Student: The target is anaerobic dimethyl sulfoxide reductase chain B from Clostridia: MINMKIFLFQVDRCLGCRSCELACKNEYHLGERQLFRRVQEIERQTTQGLVVYYLSLACNHCEHPECFRVCPNRTYRKRRDGVVLHETGRCDGCGRCVQACPYGAPQYDEHKGKVDKCNLCYSRVDAGLLPVCVEACPVGALHLVTAGEAILADSVQEVPGFPEPHLTGPSIRFILSGPFKIMLKKTTN

The starting minibinder is: GSPLEEKVMRLLDRLLERVPGHEEAKRTFKKLVRRLVRNEEVARKVEKIFKEFLKKFGDREMSVKDFLRLKARVIQAYLEVINQ

Structure prediction before any mutation:
Amino acid sequence: MINMKIFLFQVDRCLGCRSCELACKNEYHLGERQLFRRVQEIERQTTQGLVVYYLSLACNHCEHPECFRVCPNRTYRKRRDGVVLHETGRCDGCGRCVQACPYGAPQYDEHKGKVDKCNLCYSRVDAGLLPVCVEACPVGALHLVTAGEAILADSVQEVPGFPEPHLTGPSIRFILSGPFKIMLKKTTN
Amino acid sequence: GSPLEEKVMRLLDRLLERVPGHEEAKRTFKKLVRRLVRNEEVARKVEKIFKEFLKKFGDREMSVKDFLRLKARVIQAYLEVINQ
Repeated sequence: MINMKIFLFQVDRCLGCRSCELACKNEYHLGERQLFRRVQEIERQTTQGLVVYYLSLACNHCEHPECFRVCPNRTYRKRRDGVVLHETGRCDGCGRCVQACPYGAPQYDEHKGKVDKCNLCYSRVDAGLLPVCVEACPVGALHLVTAGEAILADSVQEVPGFPEPHLTGPSIRFILSGPFKIMLKKTTN
Repeated sequence: GSPLEEKVMRLLDRLLERVPGHEEAKRTFKKLVRRLVRNEEVARKVEKIFKEFLKKFGDREMSVKDFLRLKARVIQAYLEVINQ
């Protein structure tokens, strides 16, 4: 677990440029409506006023993946390094995983009639390269690190706008700057 | 606003004509560039970058990788200015 590779996202560095989305879309030849990695704009009313920030999210390669649990054709598997893979050959396109994933990670491919999602760019990573989303980020907001490195960086598992992590045990971690972290914790209800 | 900002945005429009499709990505990038070039030094650096890309590609299409390189060049120019 500590040597497992995960995404680390520095929330306060992201400019919302969506380069990570475009790089991923290009690498996997995604259709017009498919996005494995999606940049979401979050607006939150805080005690210090309106704050706008971005989350770049994809499949979180969860400890207890809902996609794995609900698939009637058992098309998902989890590698020993934590990567959750979809074996599209056995997929019938039922969409149960699309409905079940709290993060919206599985995406329906209308041309193939099947589901697909972020695979951590495992073929690149296995060859010592970075995921294309990480490589494309011009501000260094998105990283691929070990879980141990993420913990040493004082990362957190929660940020407002991200579904609660206890549901599936997502592998992603976030870095918030001190002032930004405090500001987001003091939101108005 | 300024004449330089508007010149930069016109150059960007010309460059994005070289990129087929990806209309959301183009729209998002235009909004970002307009915000970044309010700083005059950033605007001058970005103007130079856009002219370089226009010269390099002429009338040829830009690939997605070329578009990503353009975006990276602009953002790095911005970061260079604000980190002085």

All structures and binding effects here are computed, and none has been measured.

If we make Lys71Trp in the binder, do we lose affinity?

Tutor: Yes, predicted affinity falls sharply. Lys71, in helix 4, hydrogen-bonds to the backbone of target Cys17. Tryptophan gives up that bond and lies against the target's Cys17, Arg18 and Leu22. The site probably suits a slender polar side chain better than a bulky ring, so lysine stays.

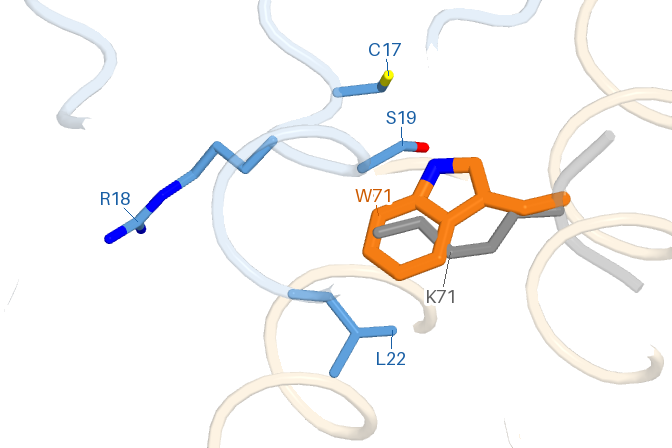
Lys71Trp, with the old side chain in gray, the new one in orange, and target Cys17, Arg18, Ser19 and Leu22 in blue. Only one of the repeated predictions is pictured each time, with dashes for its possible hydrogen bonds; the discussion ignores those that don't recur across predictions.

Student: Would Ile75Trp tighten or loosen the grip on the target?

Tutor: Loosen it greatly, the predictions say. Ile75, also in helix 4, makes nonpolar contact with target Cys17 and Pro138. Tryptophan cannot be placed reliably, so it is only an inference that it is too large. Isoleucine is retained.

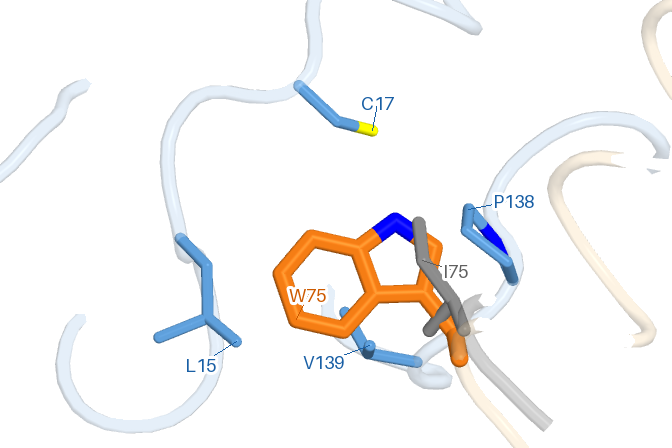
Ile75Trp beside target Leu15, Cys17, Pro138 and Val139.

Student: Should His22Asp be avoided?

Tutor: No, it boosts predicted binding. His22, in a binder loop, rests against target Leu22, whereas aspartate only grazes the target's Leu22 and Lys25. A negative charge near that lysine might help, as might simply removing the ring, but such faint contacts don't settle it. This design becomes the parent sequence, on which further mutations are made.

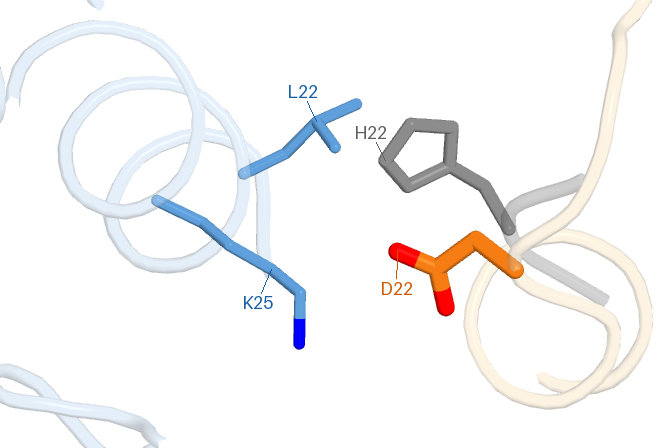
His22Asp with target Leu22 and Lys25.

Student: Would the binder bind better or worse after Arg35Phe?

Tutor: Much worse, according to the model. From helix 2, Arg35 hydrogen-bonds to the target's Leu15 backbone and to its Tyr54. A phenylalanine side chain cannot make those bonds and finds no lasting contact, which likely explains the loss. The parent sequence keeps arginine.

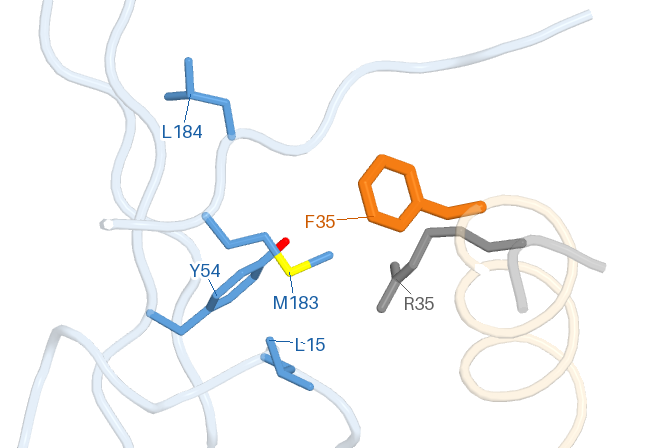
Arg35Phe near target Leu15, Tyr54, Met183 and Leu184.

Student: Is the Ala25Tyr variant a stronger binder?

Tutor: Yes, it is predicted to be stronger. Ala25, in helix 2, has no consistent contact with the target. Tyrosine reaches across the target's Arg18, Glu21, Leu22 and Lys25, and hydrogen-bonds to Glu21. Nearby, binder Glu24 gains packing and a salt bridge with target Arg18, and binder Thr28 gains a hydrogen bond to that arginine. Together these seem to outweigh the loss of the bond between binder Arg35 and target Tyr54. Tyr25 joins Asp22 in the parent sequence.

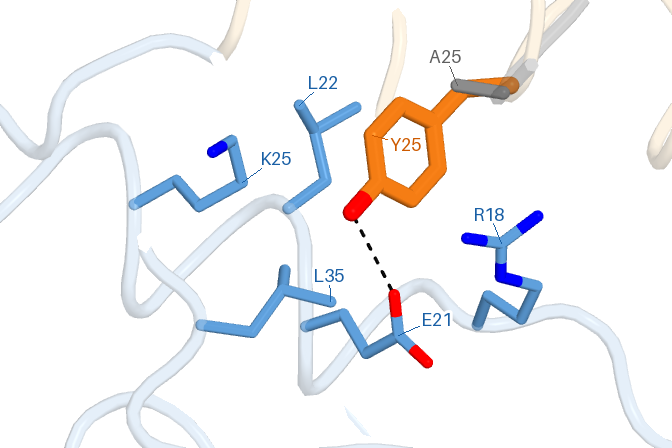
Ala25Tyr among target Arg18, Glu21, Leu22, Lys25 and Leu35.

Student: Would you label Asp22Val a gain, a loss or neutral for binding?

Tutor: Neutral, as modeled. In the parent sequence, Asp22 only brushes target Leu22. Valine makes fuller contact with it, to no evident benefit, and the result suggests that the negative charge is dispensable here. Aspartate stays.

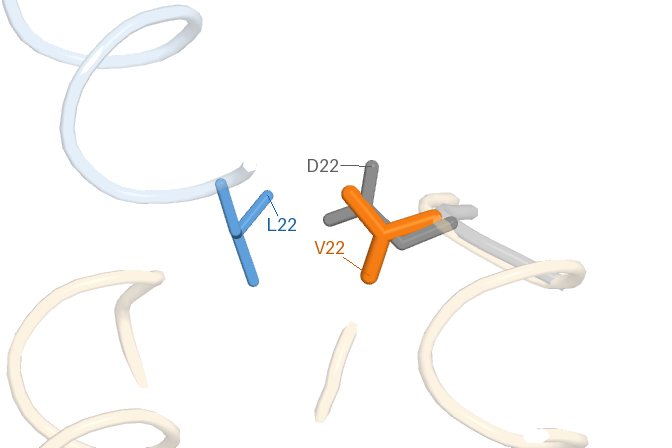
Asp22Val next to target Leu22.

Student: If we make Lys71Gln, does it cost us affinity?

Tutor: No, affinity is expected to hold. In the parent sequence, Lys71 hydrogen-bonds to the target's Cys17 backbone and to its Ser19, while glutamine just skims both. Binder Gln76 also loses its bond to the backbone of target Pro138, and binder Thr28 gains contact with target Cys17. Lysine stays, but its bonds look expendable, which points to bulk as the trouble with tryptophan.

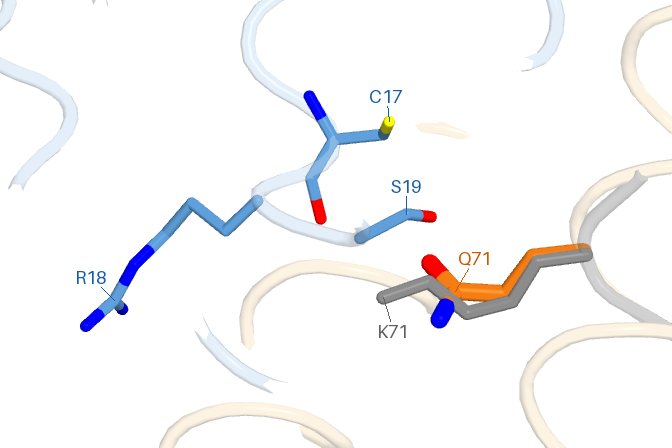
Lys71Gln with target Cys17, Arg18 and Ser19.

Student: Would Tyr25Gln tighten or loosen the binder's hold?

Tutor: Neither, going by the prediction. Glutamine gives up tyrosine's contacts with target Glu21 and Lys25, but still lies against target Arg18 and Leu22 and hydrogen-bonds to the Arg18 backbone. Elsewhere, binder Arg35 regains its bond to target Tyr54 and binder Ile75 reaches target Leu15, while binder Glu24 loses its packing against Arg18. These exchanges may cancel out. Tyrosine is retained.

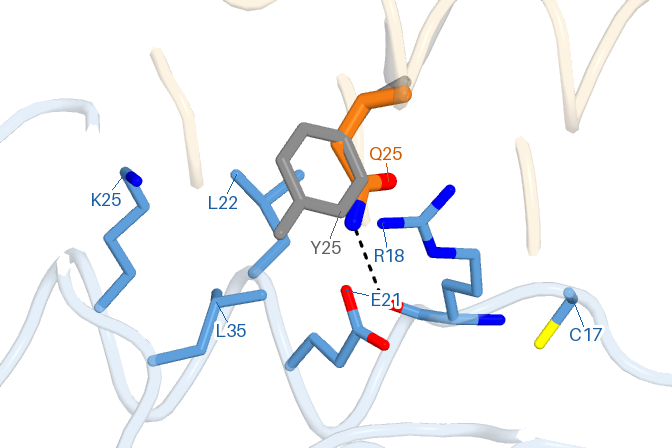
Tyr25Gln facing target Cys17, Arg18, Glu21, Leu22, Lys25 and Leu35.

Student: Should we steer clear of Asp22Ser?

Tutor: Not necessarily; its computed effect is neutral. Like aspartate, serine hardly reaches target Leu22. With acidic, nonpolar and small polar residues all faring alike, the earlier gain may have come mostly from removing histidine. The parent sequence is unchanged.

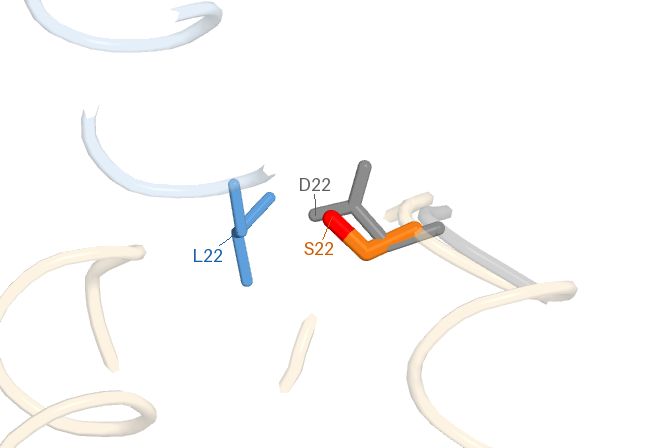
Asp22Ser beside target Leu22.

Student: Would binding be better or worse after Leu68Trp?

Tutor: Far worse, in the prediction. Leu68, in helix 4, nestles against Ser19, Leu22 and Ala23 on a target helix. The model leaves tryptophan's placement uncertain, though a plausible reading is that its large ring cannot fit where leucine does. Leucine stays.

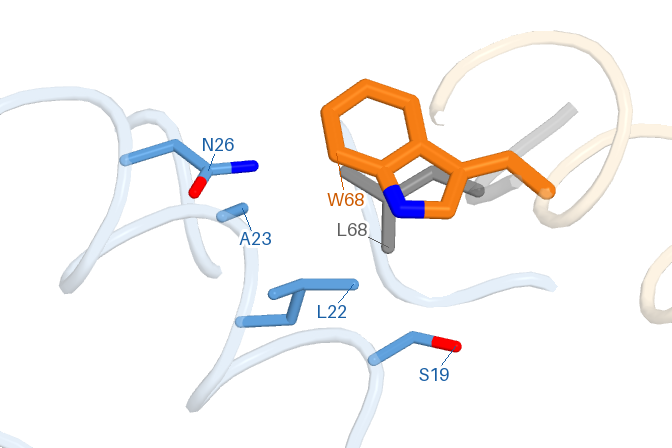
Leu68Trp with target Ser19, Leu22, Ala23 and Asn26.

Student: Is the Tyr25Phe design a stronger binder?

Tutor: No, it is expected to bind about as well. Phenylalanine covers the same target residues, Arg18, Glu21, Leu22 and Lys25, but lacks the hydroxyl that bonds to Glu21. Binder Ile75 also picks up contact with target Leu15. The hydroxyl therefore seems to add little, although the parent sequence keeps tyrosine.

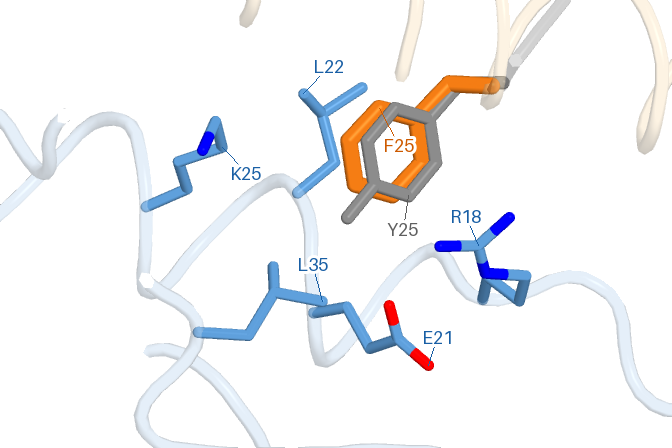
Tyr25Phe alongside target Arg18, Glu21, Leu22, Lys25 and Leu35.

Student: How would you label Tyr25His for binding: gain, loss or neutral?

Tutor: Neutral, by prediction. Histidine keeps the hydrogen bond to target Glu21 and the packing against target Arg18 and Leu22, but covers less of the surface than tyrosine. Every replacement for alanine here touches that arginine and leucine, so reaching them is probably what matters. Tyrosine remains.

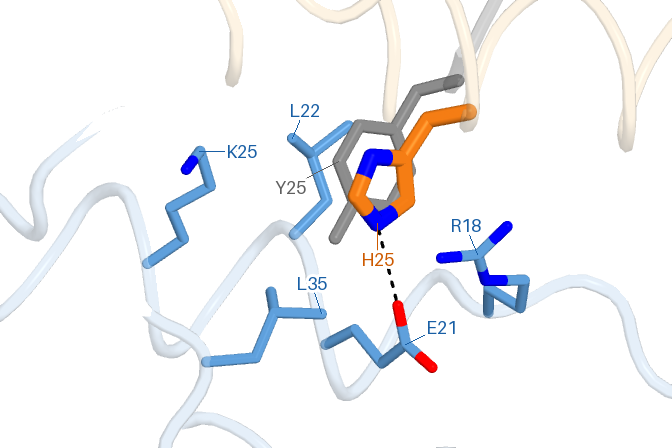
Tyr25His near target Arg18, Glu21, Leu22, Lys25 and Leu35.

Student: Do we lose affinity with Ile75Phe?

Tutor: No, modeled affinity is kept. Phenylalanine preserves isoleucine's contacts with target Cys17 and Pro138 and adds target Leu15, while binder Thr28 comes against Cys17. The extra contact brings no clear advantage, so isoleucine stays. This site apparently accepts a single ring, though not tryptophan's larger fused one.

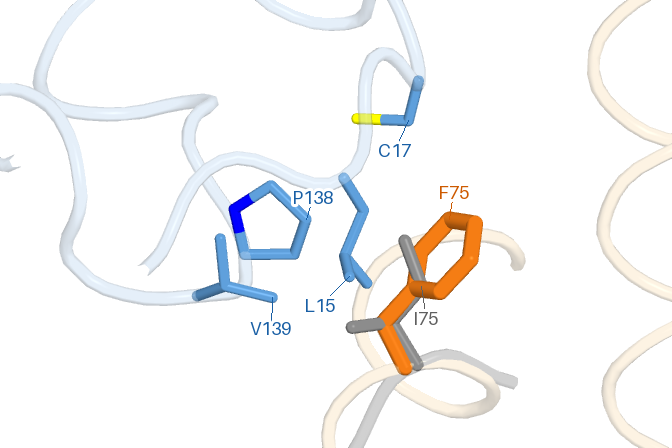
Ile75Phe among target Leu15, Cys17, Pro138 and Val139.

Student: Would Glu24Asp make the grip tighter or looser?

Tutor: Likely neither, as computed. Glu24, in helix 2, both leans on target Arg18 and forms a salt bridge with it. The shorter aspartate keeps only the salt bridge, suggesting that the packing contributes little. Glutamate is retained.

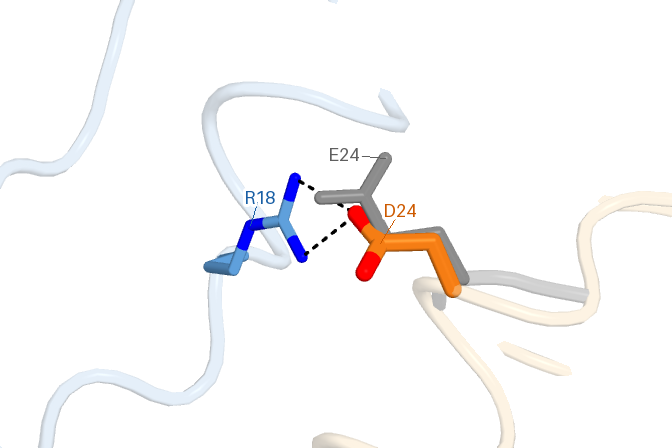
Glu24Asp with target Arg18.

Student: Is Arg34Lys a mutation to avoid?

Tutor: Not necessarily; it is predicted to be neutral. At this helix 2 position, neither residue makes sustained contact with the target, and the positive charge is conserved. Binder Thr28 gains contact with target Cys17, without apparent effect. Arginine stays.

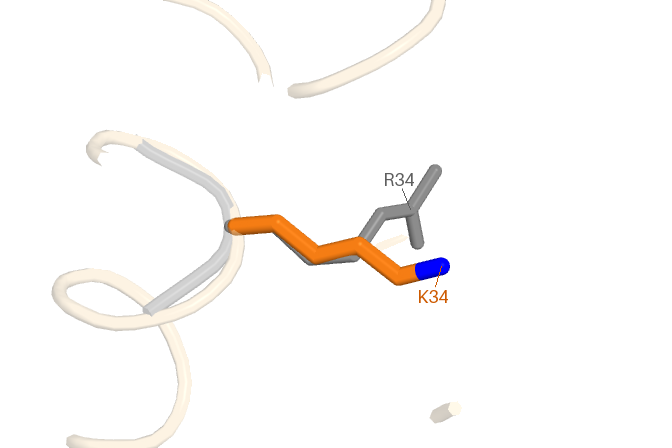
Arg34Lys, with no target residue close enough to be drawn.

Student: Which design comes out best overall?

Tutor: The one carrying His22Asp and Ala25Tyr. It is predicted to bind far better than the starting design, and its interface is modeled with confidence. Its sequence is: GSPLEEKVMRLLDRLLERVPGDEEYKRTFKKLVRRLVRNEEVARKVEKIFKEFLKKFGDREMSVKDFLRLKARVIQAYLEVINQ

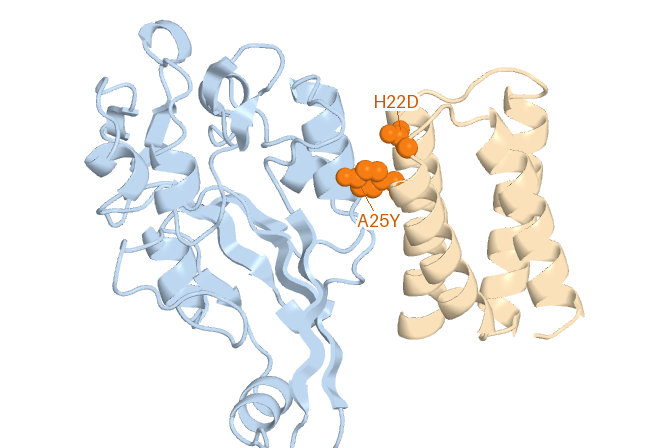
The whole final complex, with the target in pale blue, the binder in pale orange, and the side chains from His22Asp and Ala25Tyr as orange spheres.

Student: So what does this target want from a binder?

Tutor: The predictions favor helices 2 and 4 gathered around the target's Cys17, Arg18 and Leu22. Much of the contact is nonpolar: binder Val64, Phe67 and Leu68 meet target Leu22, while binder Leu32 and Ile75 meet target Cys17. Binder Tyr78 and Leu79 extend the patch to target Leu15 and Val139, respectively.

At binder position 25, they favor a side chain long enough to reach target Arg18 and Leu22, with tyrosine, phenylalanine, histidine and glutamine serving similarly. Polar contacts complete the interface: Thr28 and either acidic residue at binder position 24 engage target Arg18, and binder Arg35 bonds to the backbone of target Leu15.

Elsewhere on the binder, position 71 accepts lysine or glutamine, and position 75 isoleucine or phenylalanine. Loop position 22 does better with aspartate than histidine, and valine or serine can stand in. The predictions argue most strongly against trading Arg35 for phenylalanine, and against tryptophan at 68, 71 or 75, where helix 4 seems to have too little room for it.